# Side-chain replacements in a minibinder against an archaeal PadR regulator

The target is a PadR family transcriptional regulator from a Micrarchaeota archaeon, or possibly one domain of it. Its site combines a helical surface with a neighboring loop, and the binder is a helical protein of 64 residues.

Target sequence: MKEILKLKGGKEHLEKMAKKARTGFETFVLWLFSKRDMHGYELIRILSEEDGFDRAITAAMIYPLLNDMGRRGLLKHKTIPTGKRVKKVYSITPKGIKNLDEAKKRFRQNNLMGNFLREMLK

Starting binder: MKEVQDKAFDLVENGNYEAAAEILEEEEKKLPSMSPEEQAKLFTYMYSVSYLAKKLVEEEEKNS

Modelled complex:
Amino acid sequence: MKEILKLKGGKEHLEKMAKKARTGFETFVLWLFSKRDMHGYELIRILSEEDGFDRAITAAMIYPLLNDMGRRGLLKHKTIPTGKRVKKVYSITPKGIKNLDEAKKRFRQNNLMGNFLREMLK
Amino acid sequence: MKEVQDKAFDLVENGNYEAAAEILEEEEKKLPSMSPEEQAKLFTYMYSVSYLAKKLVEEEEKNS
């Protein structure tokens, strides 16, 4: 009985964390694309090769996020043949840059997240 | 931080979602002392662990 409630509470707890973490993660992704254009697989590779991320980053997680950001106008993409494959190159848009700047303002008002963005955006 | 990340994934894979959440909350409390790189990793990681948990819950609901 208590174990079942604990399982349900844990799922909801992680979901609440995911909502909080998604804003920070999207801002980080926008920041990366403000530095250079890249393929989705390049983003996955860079993040997966960082210490501690080797289990965390999958195509199944990343491509839906990139597609959602594209639908919201934050990213745009261009399809480029790469040998036998066809790959999307993602670029930040003017709207994406504006969202990144607005995220900086919000994080400056929050000590925990504000320190993160101030350091990344120096 | 890798040890904490692996532990949280193991906990989620074993259905121990609250324990995974508790580990991640303890790490979140350390945000003021983290470098920007460490903070970015933590946010990425919290999002990824929660995504895996969501996928596993969805699979469990289909099998019930």

The site takes in the target's helical stretch from L7 to F28, its loop from E50 to I57, and A60 and M61 just beyond. Residues belong to the binder unless identified as the target's. None of these binders has been made or assayed; all structures and effects on binding are computed.

## 1. E18→Q

E18→Q is expected to leave affinity about the same, so the starting binder remains the running best. In helix 2, glutamine keeps the glutamate's packing against target G10 and its hydrogen bond to target H13, but loses the bond to the G10 backbone. The negative charge appears dispensable.

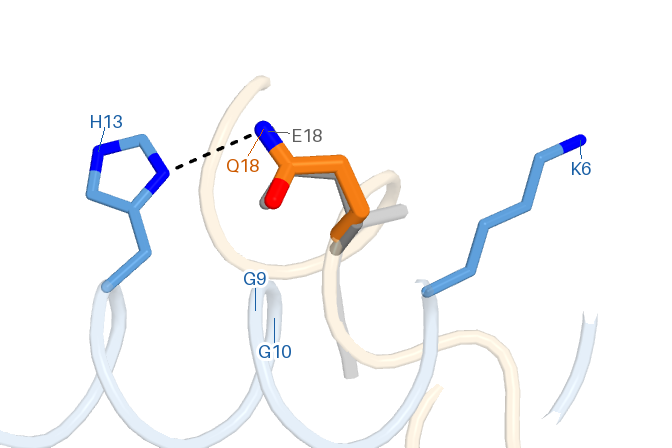
E18→Q beside target G10 and H13, with the old side chain in gray, the new one in orange and target residues in blue. Dashes in these pictures mark polar contacts in a single prediction; a bond that most other predictions lack is treated as absent in the text.

## 2. Q5→V/D6→N/S50→L

Q5→V/D6→N/S50→L is expected to enhance affinity and becomes the running best. In helix 1, Q5 only grazed target G52, whereas V5 and N6 both lie against target F53. N6 hydrogen-bonds to target R55, though the aspartate's salt bridge is gone. In helix 3, L50 gives up a hydrogen bond to the target L14 backbone and extends its packing from target L14 and A18 to M17. Added nonpolar contact plausibly outweighs the polar losses, but no single replacement can be credited.

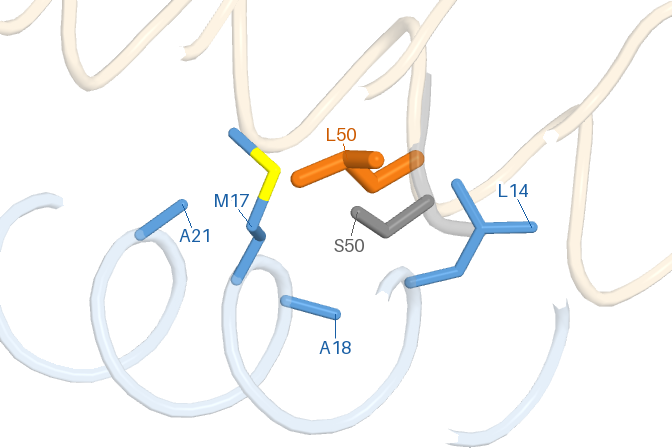
S50→L with target L14, M17, A18 and A21.

## 3. K2→L/L24→Y/F43→D/T44→N

A large reduction in affinity is expected from K2→L/L24→Y/F43→D/T44→N, and it is set aside. The binder cannot be placed with confidence. In the running best, K2 meets target D51 and F53, L24 hardly reaches target M17, F43 rests on target G24 and M113, and T44 on target F25 and I57. Putting a charge and an amide into the largely nonpolar patch at 43 and 44 is a likely cost.

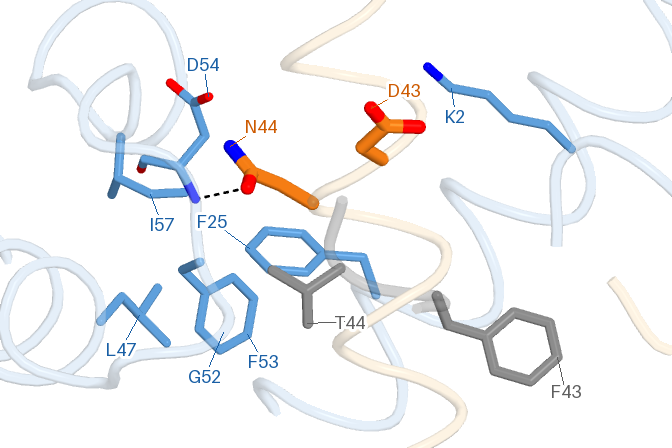
F43→D and T44→N with target residues including F25, F53 and I57.

## 4. N6→L/A53→R

N6→L/A53→R is expected to reduce affinity and is not retained. Leucine cannot make the side-chain hydrogen bond that asparagine offers target R55. At 53, a long cation replaces a methyl group at the edge of target L14, near target K11. Either could be harmful, and the modelled complex is too uncertain to say which.

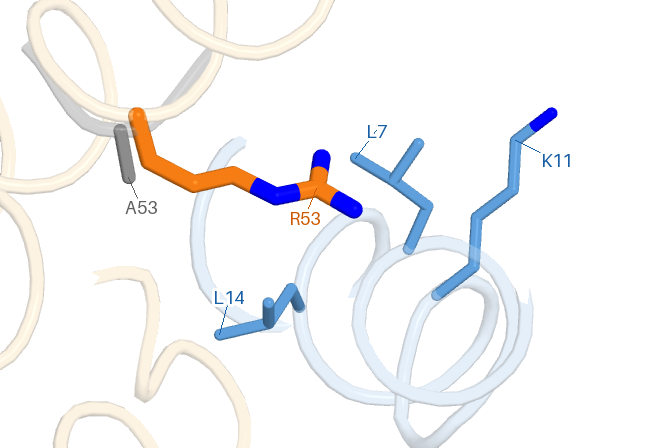
A53→R with target L7, K11 and L14.

## 5. V57→L

Enhanced affinity is expected for V57→L, which becomes the running best. Both residues pack against target K11 from helix 3, and the longer leucine may cover the lysine's aliphatic stem better. The contacts shift only elsewhere, with F9 reaching target F53 and K2 packing less on target D51, so they do not clearly explain the gain.

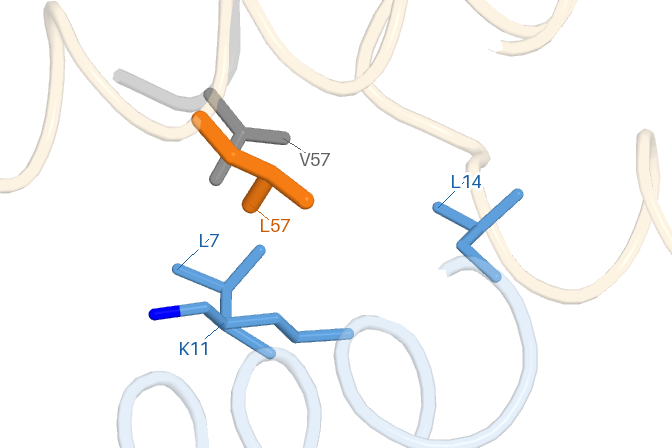
V57→L with target L7, K11 and L14.

## 6. V5→M/Y45→M

V5→M/Y45→M is expected to reduce affinity, leaving design 5 in place. M5 loses the valine's contact with target F53, while M45 keeps F53 but not the tyrosine's contact with target A56. K2, N6 and F9 also come off F53, suggesting that helix 1 sits less snugly against the target's loop.

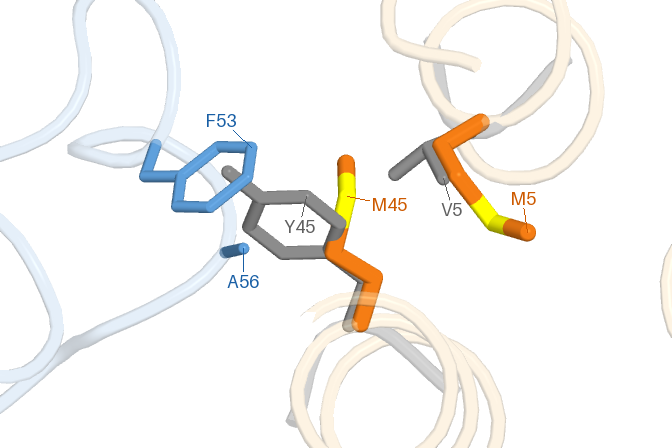
V5→M and Y45→M with target F53 and A56.

## 7. K54→L

With K54→L, affinity is expected to be enhanced, and the replacement is carried forward. The lysine in helix 3 had no persistent partner, whereas leucine packs on target L14 and E15. Covering this hydrocarbon surface probably accounts for the benefit, which comes even though E18 loses its hydrogen bond to target H13.

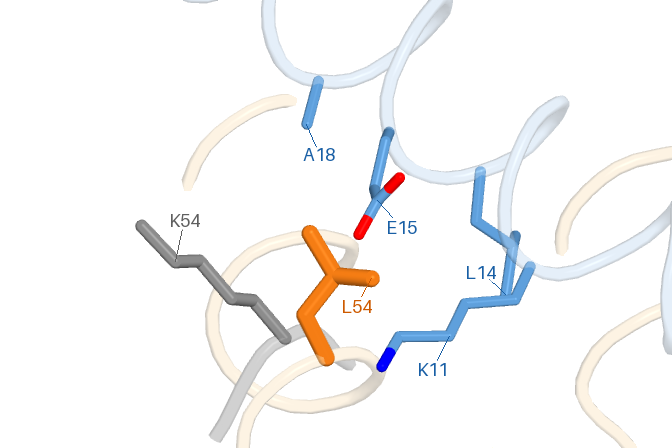
K54→L with target K11, L14, E15 and A18.

## 8. L24→G/E25→Q/L50→F

L24→G/E25→Q/L50→F is expected to reduce affinity sharply and is dropped. No reliable binding geometry emerges. L24 contributes little contact, but glycine may destabilize helix 2. E25 had bonded to target H13 and touched target M17, and a rigid ring at 50 may not fit where leucine lies on target M17 and A18. These effects cannot be separated.

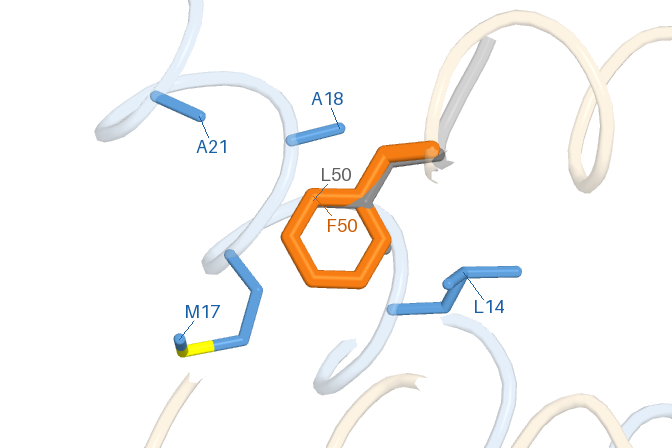
L50→F with target L14, M17, A18 and A21.

## 9. E60→M

Essentially unchanged affinity is expected for E60→M, so design 7 stands. Near the end of helix 3, glutamate only brushes target I4, and methionine finds no lasting contact. A nonpolar side chain seems to offer little without a surface to cover.

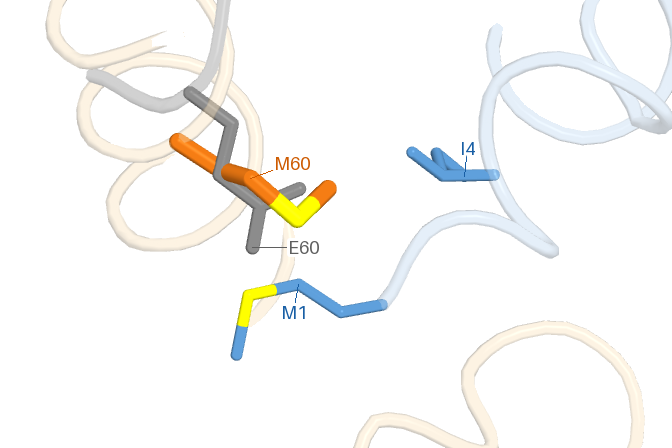
E60→M with target M1 and I4.

## 10. F9→L/E18→L

F9→L/E18→L is expected to enhance affinity and takes over as the running best. L9 stays against target R55 but lacks the phenylalanine's contact with target A56. E18 was by now touching only target L7, while L18 packs on target L5, G10 and L14. This nonpolar setting should suit leucine better than a carboxylate, although neither replacement is assessed alone.

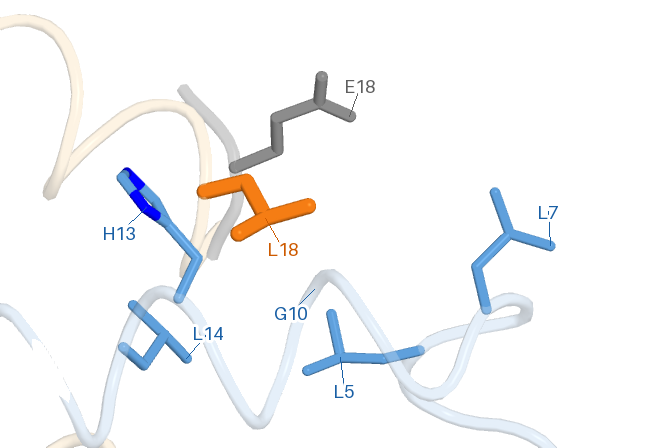
E18→L with target L5, L7, G10, H13 and L14.

## 11. K29→A/Y45→V/S48→A/L52→K

The combination K29→A/Y45→V/S48→A/L52→K is expected to enhance affinity, and all four replacements are kept. Positions 29 and 52 make no steady contact before or after. V45 retains target F53 but relinquishes the tyrosine's contacts with target A56 and I57. A48 trades a hydrogen bond to the target A56 backbone for packing on target A56 and M61. Meanwhile, M1 reaches target F53 and K2 forms a salt bridge with target D51. Smaller nonpolar residues may let helix 3 settle more closely, though the source of the gain is unresolved.

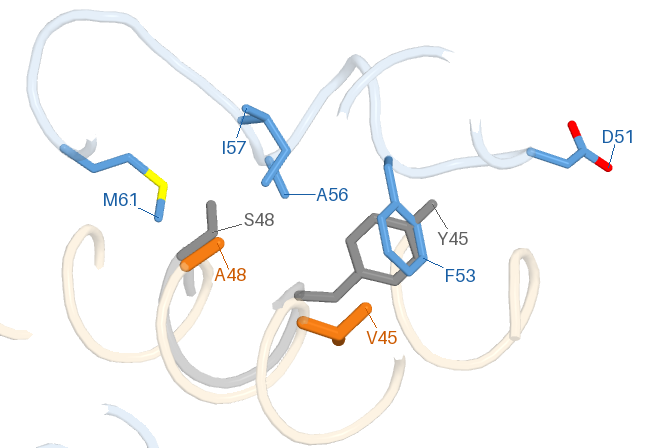
Y45→V and S48→A with target F53, A56, I57 and M61.

## 12. E28→D/A48→S/L57→I

Reduced affinity is expected for E28→D/A48→S/L57→I, and design 11 remains the running best. D28 preserves the salt bridge with target K20. S48 packs on target A56 and M61 as alanine does, but brings a hydroxyl to a nonpolar spot. I57 keeps target K11 and loses target L7, the clearest visible cost.

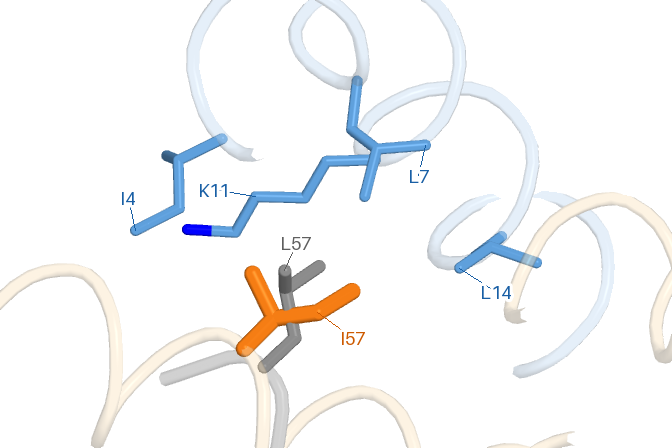
L57→I with target I4, L7, K11 and L14.

## 13. L50→M

L50→M is expected to reduce affinity, so leucine stays. Both side chains pack on target M17 and A18, and the contacts do not explain the difference. Methionine's greater flexibility may make it costlier to hold in place.

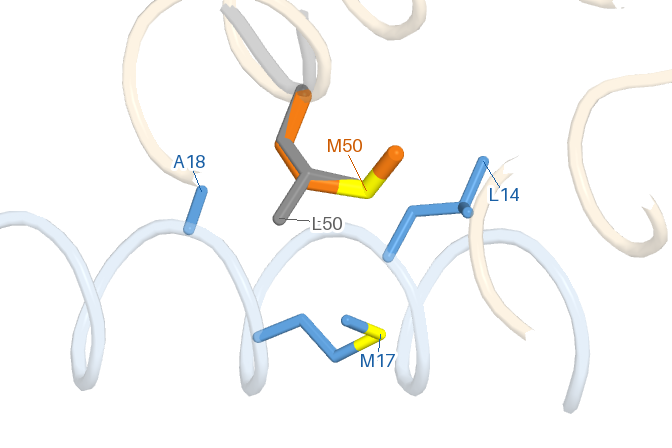
L50→M with target L14, M17 and A18.

## 14. L18→E/A48→V/Y51→F/L57→A

For L18→E/A48→V/Y51→F/L57→A, a marked reduction in affinity is expected, and the design is discarded. E18 leaves target G10 and barely reaches target K6, while V48 keeps the alanine's partners. F51 lacks the hydroxyl that bonded to the target A60 backbone and also loses packing on target A60 and M61. A57 no longer reaches target L7 or K11. The interface thus thins in several places at once.

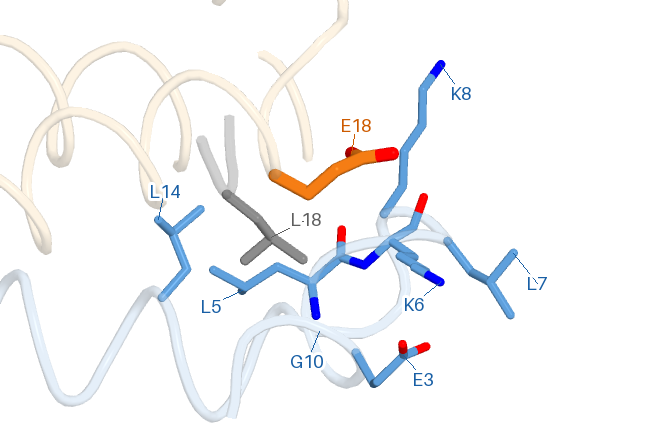
L18→E with target residues including K6, L7, G10 and L14.

## 15. A19→K

A19→K is expected to have no appreciable effect on affinity and is not adopted. Neither residue engages the target from this position in helix 2, which probably explains why the added charge is tolerated.

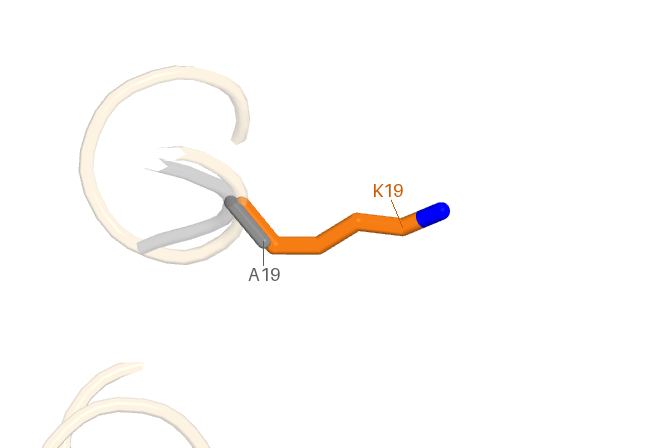
A19→K, with no target residue close enough to be drawn.

## 16. L9→N/Y47→K

L9→N/Y47→K is expected to reduce affinity greatly, so the running best is unchanged. The new complex is poorly defined. L9 had been lying on target R55 and A56, and Y47 spanned target A21, R22, F25 and M61. Lysine removes that broad aromatic surface and puts a positive charge near an arginine, a plausible major contributor.

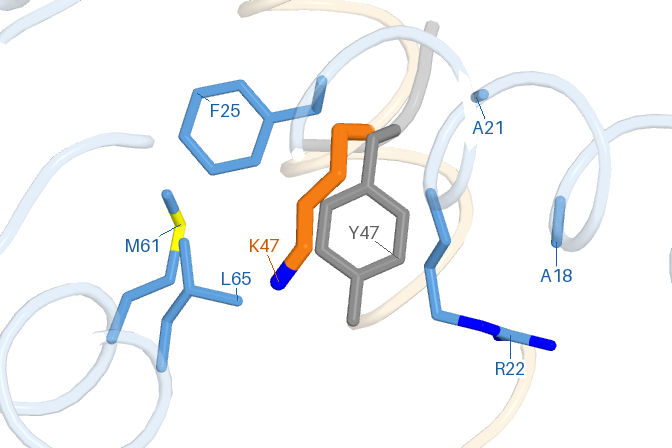
Y47→K with target A21, R22, F25 and M61.

## 17. A21→R/F43→M/A48→R/L50→D

Affinity is expected to be strongly reduced by A21→R/F43→M/A48→R/L50→D, which goes no further. There is no trustworthy model of the bound state. Charges replace A21 against target M17, A48 against target A56 and M61, and L50 against target M17 and A18. Burying them would probably be costly, and the ring that touches target G24, F25 and F107 is lost too.

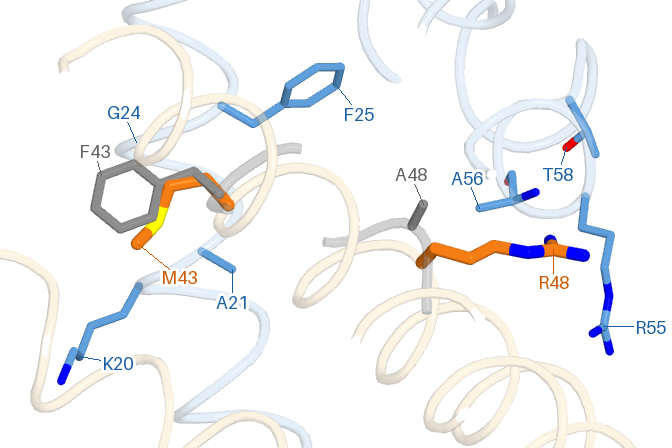
F43→M and A48→R, laid onto the earlier design's pose, with target residues including G24, F25, R55 and A56.

## 18. D10→Y/F43→A

D10→Y/F43→A is expected to reduce affinity and is not carried forward. Tyrosine forfeits the aspartate's salt bridge with target R55 and finds no other stable partner. A43 still touches target G24 and F25 but falls short of target F107. Both losses may contribute.

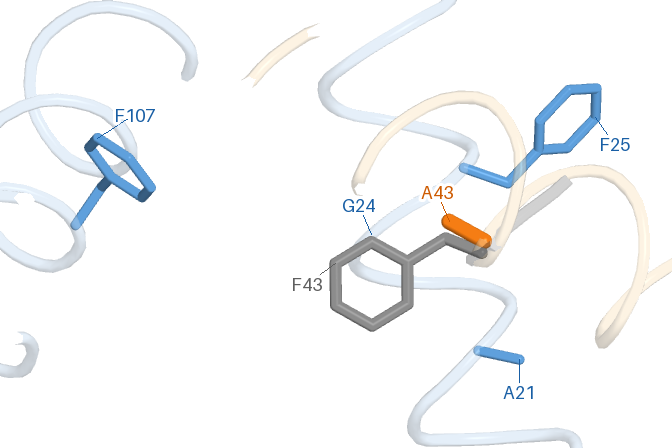
F43→A with target A21, G24, F25 and F107.

## 19. L18→I/L50→M

The expected effect of L18→I/L50→M is reduced affinity, and design 11 is retained. I18 keeps target G10 and adds target L14, while M50 packs on target M17 and A18 as leucine does. Since L50→M alone is unfavorable in design 13, it may account for this result, leaving the effect of isoleucine uncertain.

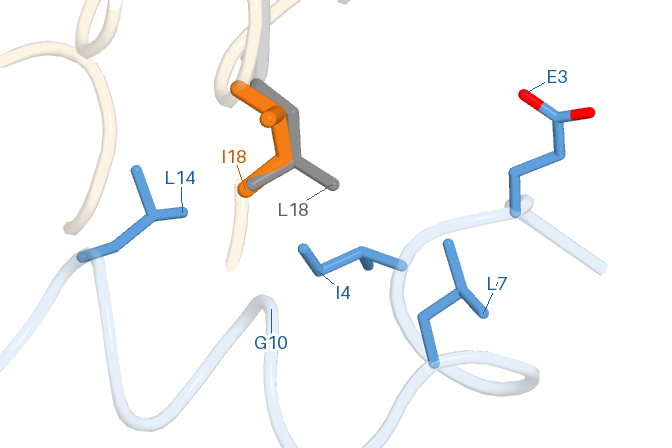
L18→I with target L7, G10 and L14.

## The best design and the target's preferences

Design 11 is the best overall. It has a confidently modelled interface and is expected to have much higher affinity than the starting binder. It carries Q5→V/D6→N/F9→L/E18→L/K29→A/Y45→V/S48→A/S50→L/L52→K/K54→L/V57→L.

Final binder: MKEVVNKALDLVENGNYLAAAEILEEEEAKLPSMSPEEQAKLFTVMYAVLYKALKLLEEEEKNS

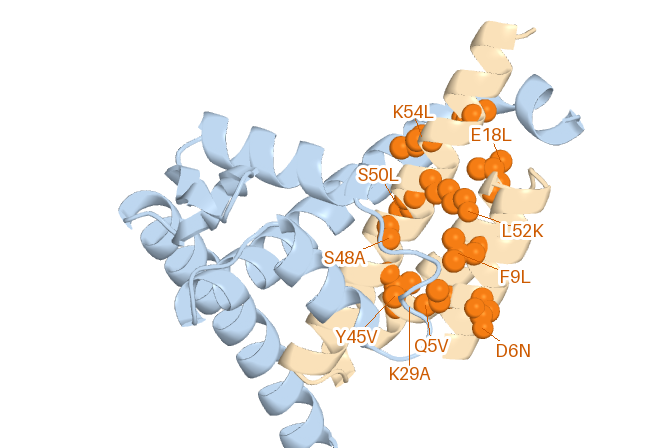
The whole final complex, with the target in pale blue, the binder in pale orange and side chains that differ from the start as orange spheres.

The predictions favor a largely nonpolar face on helix 3, with leucines at 50, 54 and 57 along the target surface from L7 to A18. These preferences are the best supported, each resting on a single replacement. Evidence from combined replacements favors aromatic rings at 43 and 47 around target F25, and tyrosine at 51 to bond with the target A60 backbone. It also points to compact residues at 5 and 45 against target F53, alanine at 48 against target A56 and M61, and leucine at 18 against target G10.

Around this core, the favored design keeps polar partners for the target's charges: N6, D10 and E13 for target R55, K2 for target D51, and E28 for target K20. The predictions disfavor charges within the packed face, especially at 43, 47, 48 and 50, as well as methionine in place of L50 and combinations that strip away the R55 partners. The replacements at 19 and 60, which have little or no contact with the target, make little predicted difference.